Designing a minibinder for a leucine-rich repeat protein from Perkinsela sp. CCAP 1560/4

Target sequence: MYSIDPELFAASVDVSCLNVKGTISTERFPRTLVYFTVLRNQLTGTFATIGLPPVMQSLCINGNAFHGSLNVTTLPATMEHFSASSNKFSGTLDLTNLRTCIRSLCLDENLFTGPVDIGQLPPSLEVLLLYDNSICQDTLTVGDITRNMKSISILRGNTIGKIIDKKGRPFRNTKLL

Starting binder: SDDDNPRIKLELERRDGDNVTKVFNFEFYFKDGKKKIKLKERDLNTGEEKEYEYDADDPPGVLRDIIKTAIETLKSLF

Computed backbone of the complex, before any changes:
């Protein structure tokens, strides 16, 4: 008699560098998915983060042609690494409500316009890349760079005026940005 | 070499409750104009590992269901 056998669960998918075209409906992701990468394909369309698998820890969609806005505040709470570099994402970014497991957020080489505020980054964050976007803002608010921060890049390829701390005073270590 | 060629990679897990008991790692690729499937199985209870490589058109009968599951999983994503 066929009883309750262990079910097979998708945990990791890597479809990279295969010239794949089309779009992605993240609602179709298996709910058990932990790792997903589609690095360097020809994928298009938008990318929804609300409803991503709740156990997901790493997601890389770099080097495609995704467009539209990108909501990083609705990444799963377990997410540690999210990379969407080198796409056509645009619009604003809310970096003040990031989930608490995030360690790496790579959004460089897109069309984000800002404004961005990096004064409320979670202590878990080790990498933040925002260089080569279309960010144009008079003032960038920077909090204390967390003790775990290993790499941060924002100023290159963007147009940012004053850099201030959370109290409105000039931020002294702008070379780090 | 085969390491330089792009491959589709998929990991499926067999679970008993919350415990992962077996892991299946698939690689799908082309070699000499043929579609190939590489499957590595690892039994987490015994530590036993098995590795297989097949033509996609002629998989061993005992593995057809898991290979179908793997392909259907990949198709559902795109």
């Amino acid at each position: 008699m066929y009883s309750i056998d262990p079910e097979l669960f998708a945990a990791s998918v890597d479809v990279s560098c295969l010239n794949v075209k089309g779009t992605i409906s993240t609602e179709r992701f298996p709910r058990t998915l932990v790792y997903f990468t589609v690095l360097r394909n020809q994928l298009t369309g938008t990318f929804a983060t609300i409803g991503l698998p709740p156990v997901m820890q790493s997601l890389c969609i770099n080097g495609n042609a995704f467009h539209g806005s990108l909501n990083v505040t609705t990444l799963p709470a377990t997410m540690e690494h999210f990379s969407a570099s080198s796409n056509k994402f645009s619009g604003t970014l809310d970096l003040t409500n990031l989930r608490t497991c995030i360690r790496s957020l790579c959004l460089d080489e897109n069309l984000f316009t800002g404004p961005v505020d990096i004064g409320q980054l979670p202590p878990s964050l080790e990498v933040l890349l925002l260089y080569d976007n279309s960010i144009c803002q008079d003032t960038l608010t920077v909090g204390d760079i967390t003790r775990n921060m290993k790499s941060i890049s924002i100023l290159r390829g963007n147009t940012i005026g004053k850099i201030i701390d959370k109290k409105g005073r000039p931020f002294r270590n702008t070379k780090l940005l | 070499s085969d390491d330089d060629n792009p491959r589709i990679k998929l990991e499926l897990e067999r679970r008993d409750g919350d415990n992962v008991t077996k892991v299946f790692n698939f690689e799908f690729y082309f070699k000499d104009g043929k579609k190939k499937i590489k499957l590595k199985e690892r039994d987490l209870n015994t530590g036993e590992e098995k590795e297989y490589e097949y033509d996609a058109d002629d998989p061993p009968g005992v593995l057809r269901d898991i290979i179908k599951t793997a392909i259907e999983t990949l198709k559902s994503l795109f």

All structures and effects on binding described here are computed predictions, not laboratory measurements.

1. How do the binder swaps L10->D, E11->D, L12->G and R15->E affect the favourability of binding? It is predicted to fall sharply. In the starting design, this stretch of the first strand pairs with the target's backbone, with L12 against target A10 and R15 against target F9 and T32. The mutant cannot be placed reliably, perhaps because losing two leucines undermines the strand. The starting design remains the current lead.

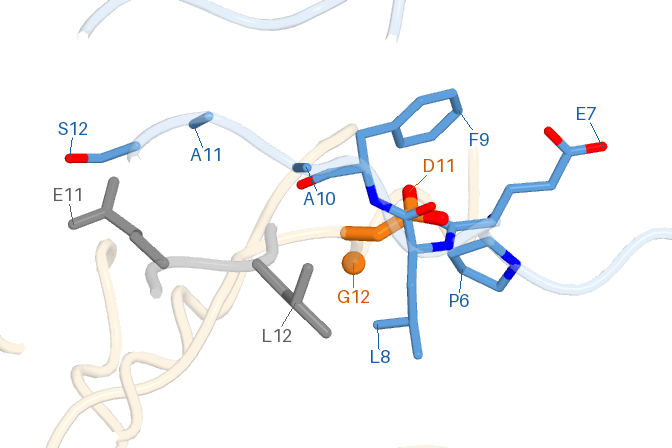
E11->D and L12->G laid onto the earlier pose near target L8 to S12, with old side chains gray, new ones orange and target residues blue. Each close-up shows one of several predicted models, with close polar atoms joined by dashes; the text follows the consensus of the predictions, so the two can differ.

2. Does the mutant with I8->V, L12->R, E13->D and L77->I gain or lose affinity? It loses much of its predicted affinity and is dropped. Binder I77 adds contacts with target P30 and F36, but R12 leaves target A10 for L8 and F9, and binder T69 loses target L8. A charge among these nonpolar residues may be the problem.

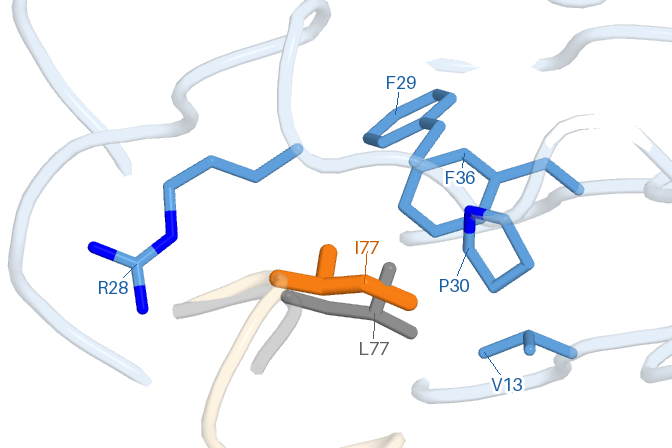
L77->I beside target V13, F29, P30 and F36.

3. Should we worry that E13->L, K68->F and S76->R might wreck binding? No, predicted binding hardly moves, and the current lead stays. Binder L13 keeps the hydrogen bond to target F9, which joins backbones and so needs no particular side chain. On the helix, F68 reaches target Y2, S3 and I4 without evident overall benefit.

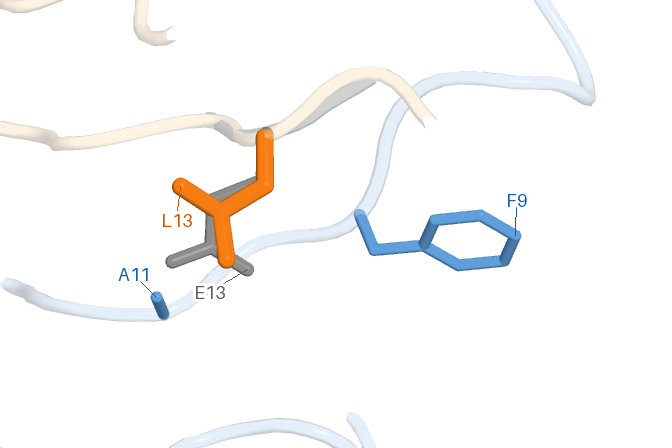
E13->L beside target F9 and A11.

4. What do L10->M and I66->V do to the favourability of binding? It is predicted to stay level, so neither is adopted. Binder M10 rests against target V13, which leucine only grazes, and the smaller V66 still meets target L8. Both swaps preserve nonpolar character.

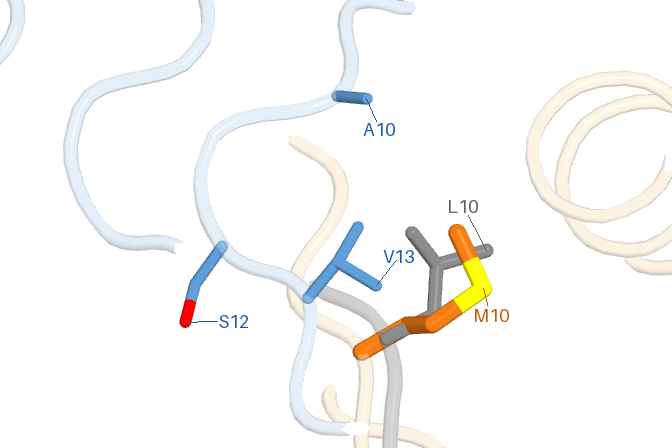
L10->M beside target A10, S12 and V13.

5. Is affinity gained or lost with E11->Y, L12->S, R15->Q and F78->Y? A large loss is predicted, and the mutant is discarded. With no dependable pose, only the old contacts offer clues. Binder L12 lies on target A10, and the terminal F78 sits among target V15, V20, I24 and V38. Hydroxyl groups may suit neither nonpolar site.

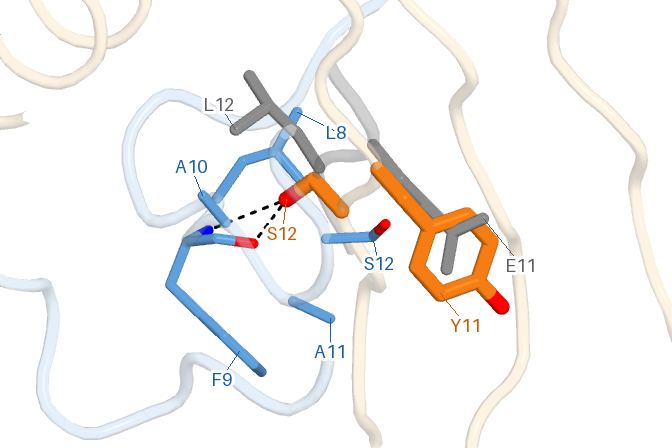
E11->Y and L12->S beside target L8 to S12.

6. Could P6->F, E13->Q, R14->N and I66->L spoil binding? No, they seem to leave modelled binding alone, and the current lead stands. Binder F6 loosens contact with target C17 and L18, and N14 only brushes target L8. However, binder L66 keeps that leucine covered and L12 joins it, possibly compensating.

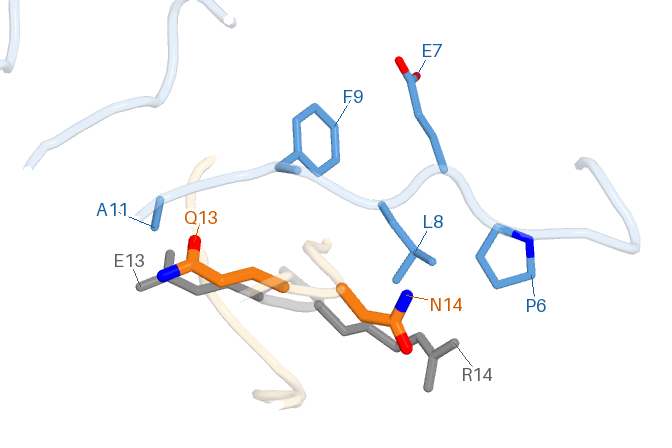
E13->Q and R14->N beside target E7, L8, F9 and A11.

7. How does the favourability of binding respond to E11->L, R14->W, I66->M and F78->K? It drops steeply in the prediction, so none is kept. Binder L11, W14 and M66 retain their main partners. K78, however, abandons the hydrophobic pocket and lies near target R28, another positive charge, while binder L77 loses target V13 and F29. Losing this anchor is the likeliest cause.

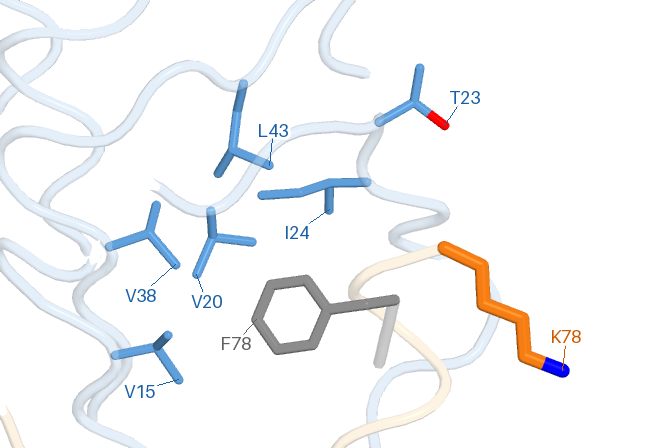
F78->K with target V15, V20, T23, I24 and V38.

8. Does affinity rise or fall with P6->I, R14->V and T69->V? It is predicted to fall a long way, and the mutant is set aside. Binder I6 still meets target C17 and L18, V69 still meets target L8, and V14 shifts from target L8 to P6. These modest changes do not explain so large a loss.

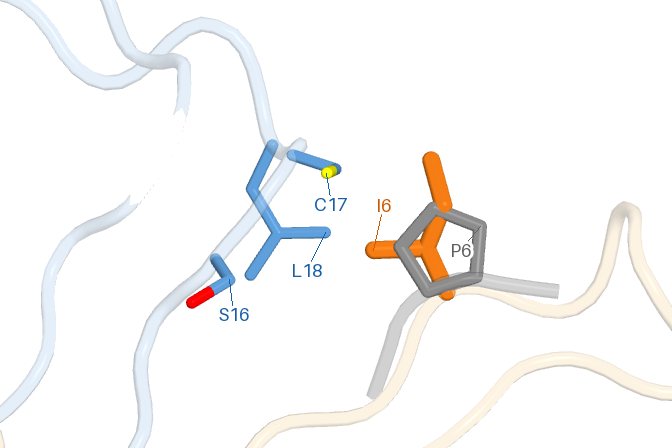
P6->I beside target S16, C17 and L18.

9. Are N5->D, D65->R and I66->V cause for concern? No, they should enhance predicted binding, and this mutant becomes the current lead. On the binder's helix, D65 has no steady partner, whereas R65 hydrogen-bonds to the backbone of target I4 and lies against target D5. Binder T69 also gains a bond to that aspartate's backbone. Removing a negative charge near the acidic target residue plausibly helps, though no swap is tested alone.

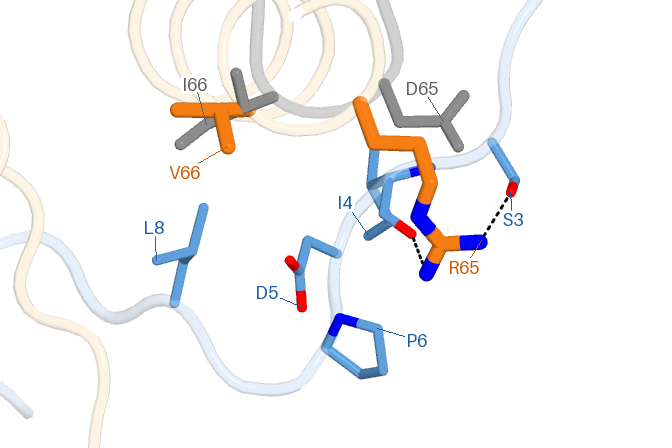
D65->R and I66->V beside target I4, D5 and L8.

10. Is binding more or less favourable with L10->M and R64->F? Neither, by prediction, so the current lead holds. Binder M10 again reaches target V13, and F64 lies against target Y2 as the arginine does. An aromatic ring there brings no apparent advantage.

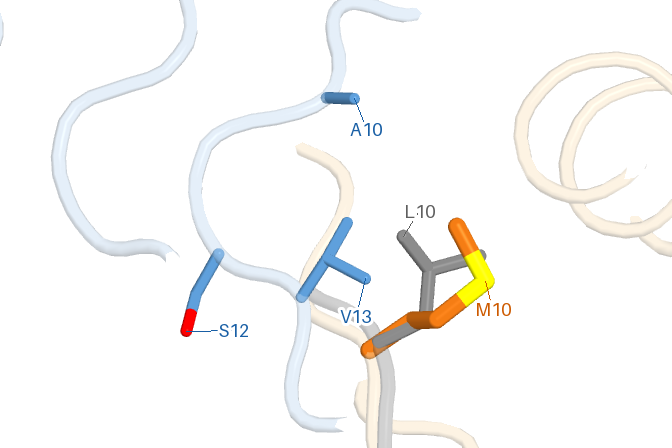
L10->M with target A10, S12 and V13.

11. Does the mutant with I8->T and E13->I gain or lose affinity? Computed affinity is about unchanged, and neither swap is retained. Binder T8 only skims target V15 and L18, where isoleucine sits firmly. I13 preserves the backbone bond to target F9, again suggesting a tolerant position.

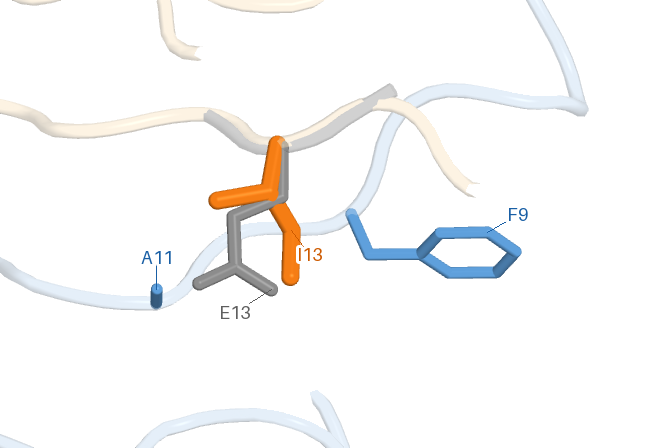
E13->I beside target F9 and A11.

12. Should we worry about L12->I and L74->E? Yes, binding is predicted to worsen greatly, and both are rejected. Binder I12 keeps target L8 and A10, but E74 puts a charge where leucine lies near target V13 and V15. Binder R65 and T69 lose their bonds to the target's backbone, although R65 gains a salt bridge to target D5. The glutamate may be unsettling the helix.

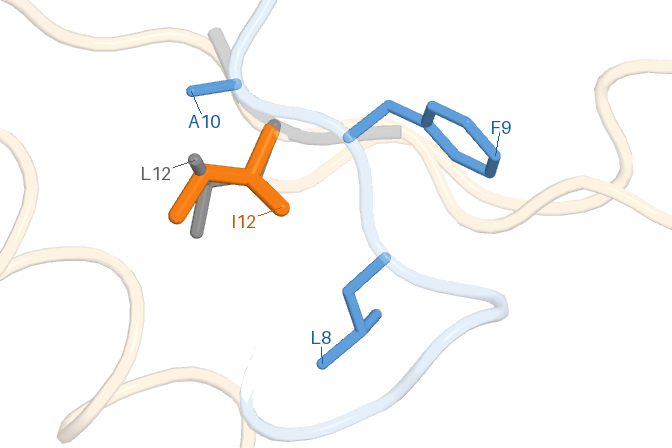
L12->I beside target L8, F9 and A10.

13. How do D16->K and L77->I affect the favourability of binding? It goes up in the prediction, and both join the current lead. Binder I77 keeps target F29 and trades target V13 for P30 and F36, while binder F78 trades target V20 for F36. Position 16 has no steady contact before or after. A better fit at the helix end is plausible, but the charge reversal could also contribute.

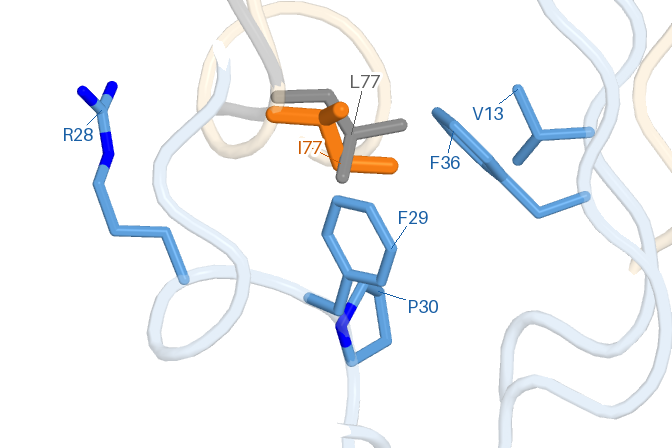
L77->I with target V13, R28, F29, P30 and F36.

14. Is affinity gained or lost with L12->R, R65->H and F78->Q? A heavy loss is expected, and the current lead stays. The mutant has no trustworthy pose. Its swaps alter three contact sites at once: L12 on target L8 and A10, R65 on target I4 and D5, and F78 in the hydrophobic pocket. Their effects cannot be separated.

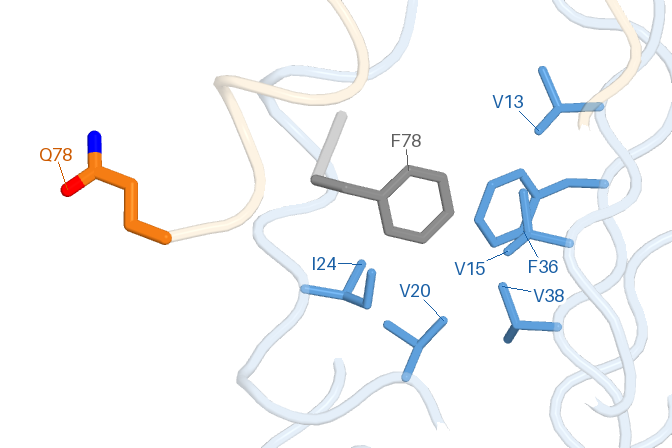
F78->Q laid onto the earlier pose near target V15, I24, F36 and V38.

15. Might E11->T and R14->G wreck binding? No, predicted binding is much the same, though neither is carried forward. Binder T11 keeps the backbone bonds to target A11 and S12. G14 gives up salt bridges to target D5 and E7, which suggests that these are dispensable.

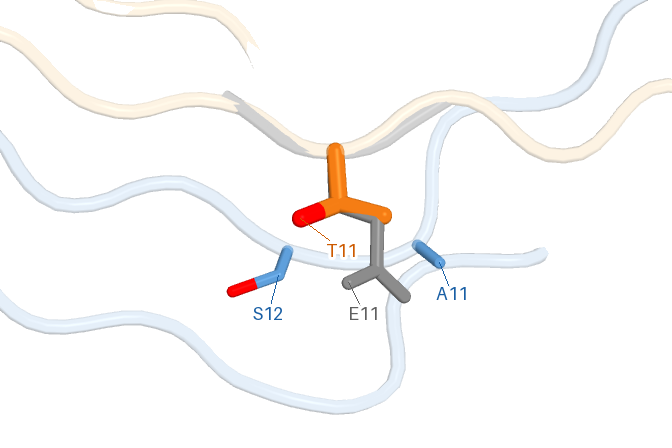
E11->T beside target A11 and S12.

16. What happens to the favourability of binding with L10->E and R14->Q? It is predicted to plunge, leaving no reliable pose, and the mutant is dropped. Since position 14 tolerates glycine and asparagine, suspicion falls on E10. Binder L10 only grazes target A10, S12 and V13, but it may support a nonpolar core where charge is costly.

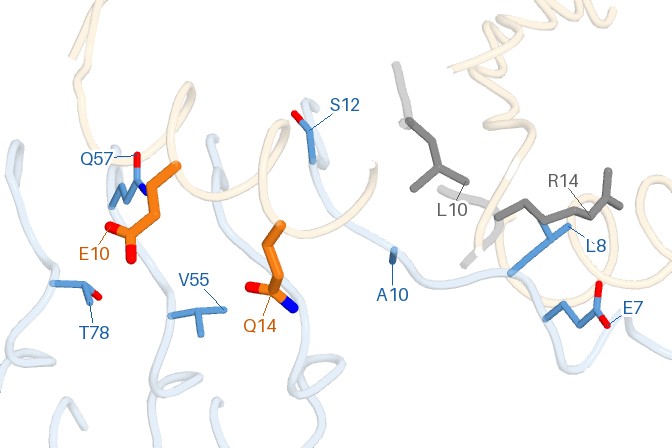
R14->Q and L10->E laid onto the earlier pose near target E7, L8, A10 and S12.

17. Does the mutant with R7->P, F24->Y, K68->F and S76->R gain or lose affinity? It gains predicted affinity and becomes the current lead. Binder F68 lies on target Y2 and S3, whereas lysine meets target I4, and binder R65 adds hydrogen bonds to target S3. Binder Y24 and R76 keep existing contacts, and P7 hardly reaches the target. The swaps at 68 and 76 bring no net gain in mutant 3, so the credit remains uncertain.

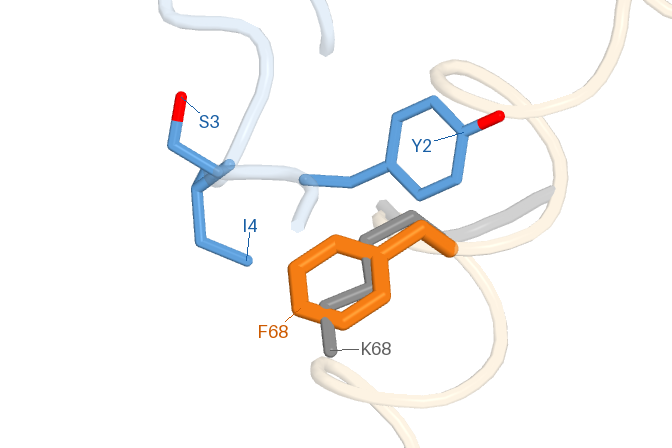
K68->F beside target Y2, S3 and I4.

18. Should we fear for binding with E11->L and R65->M? No, it is predicted to hold steady, and the current lead is unchanged. Binder L11 maintains the strand pairing. M65 loses the hydrogen bonds to target S3 and I4 but still rests on target D5, so avoiding aspartate here may matter more than having arginine.

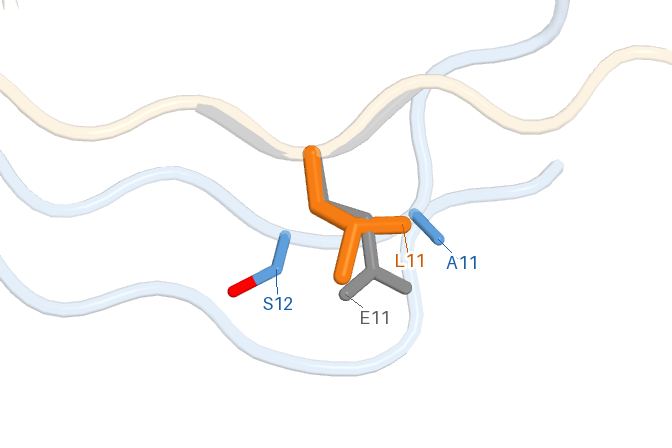
E11->L beside target A11 and S12.

The best design is mutant 17, which also carries the swaps of mutants 9 and 13 and is predicted to bind far better than the start.

Final binder: SDDDDPPIKLELERRKGDNVTKVYNFEFYFKDGKKKIKLKERDLNTGEEKEYEYDADDPPGVLRRVIFTAIETLKRIF

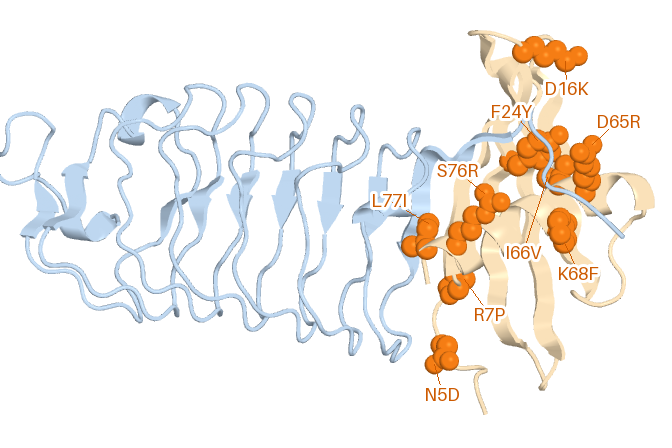
The final complex, with the target pale blue, the binder pale orange and side chains that differ from the start as orange spheres.

The predictions favor a binder whose first strand pairs through its backbone, at positions 9, 11, 13 and 15, with the target stretch from E7 to D14. Side chains at binder positions 11 and 13 can vary considerably, while 10 and 12 appear to need hydrophobic ones. Around target L8, the preferred design gathers binder L12, Y24, V66 and T69.

Along the helix, the predictions favor arginine or methionine at 65 beside target D5, and accommodate phenylalanine at 68 against target Y2. At the binder's end, they favor a hydrophobic anchor, with I77 on target F29, P30 and F36, and F78 among target V15, I24, F36 and V38. Although the evidence comes from combined swaps, the choices to avoid appear to be acids at binder positions 10, 65 and 74, glycine or polar residues at 12, and polar or charged replacements for F78.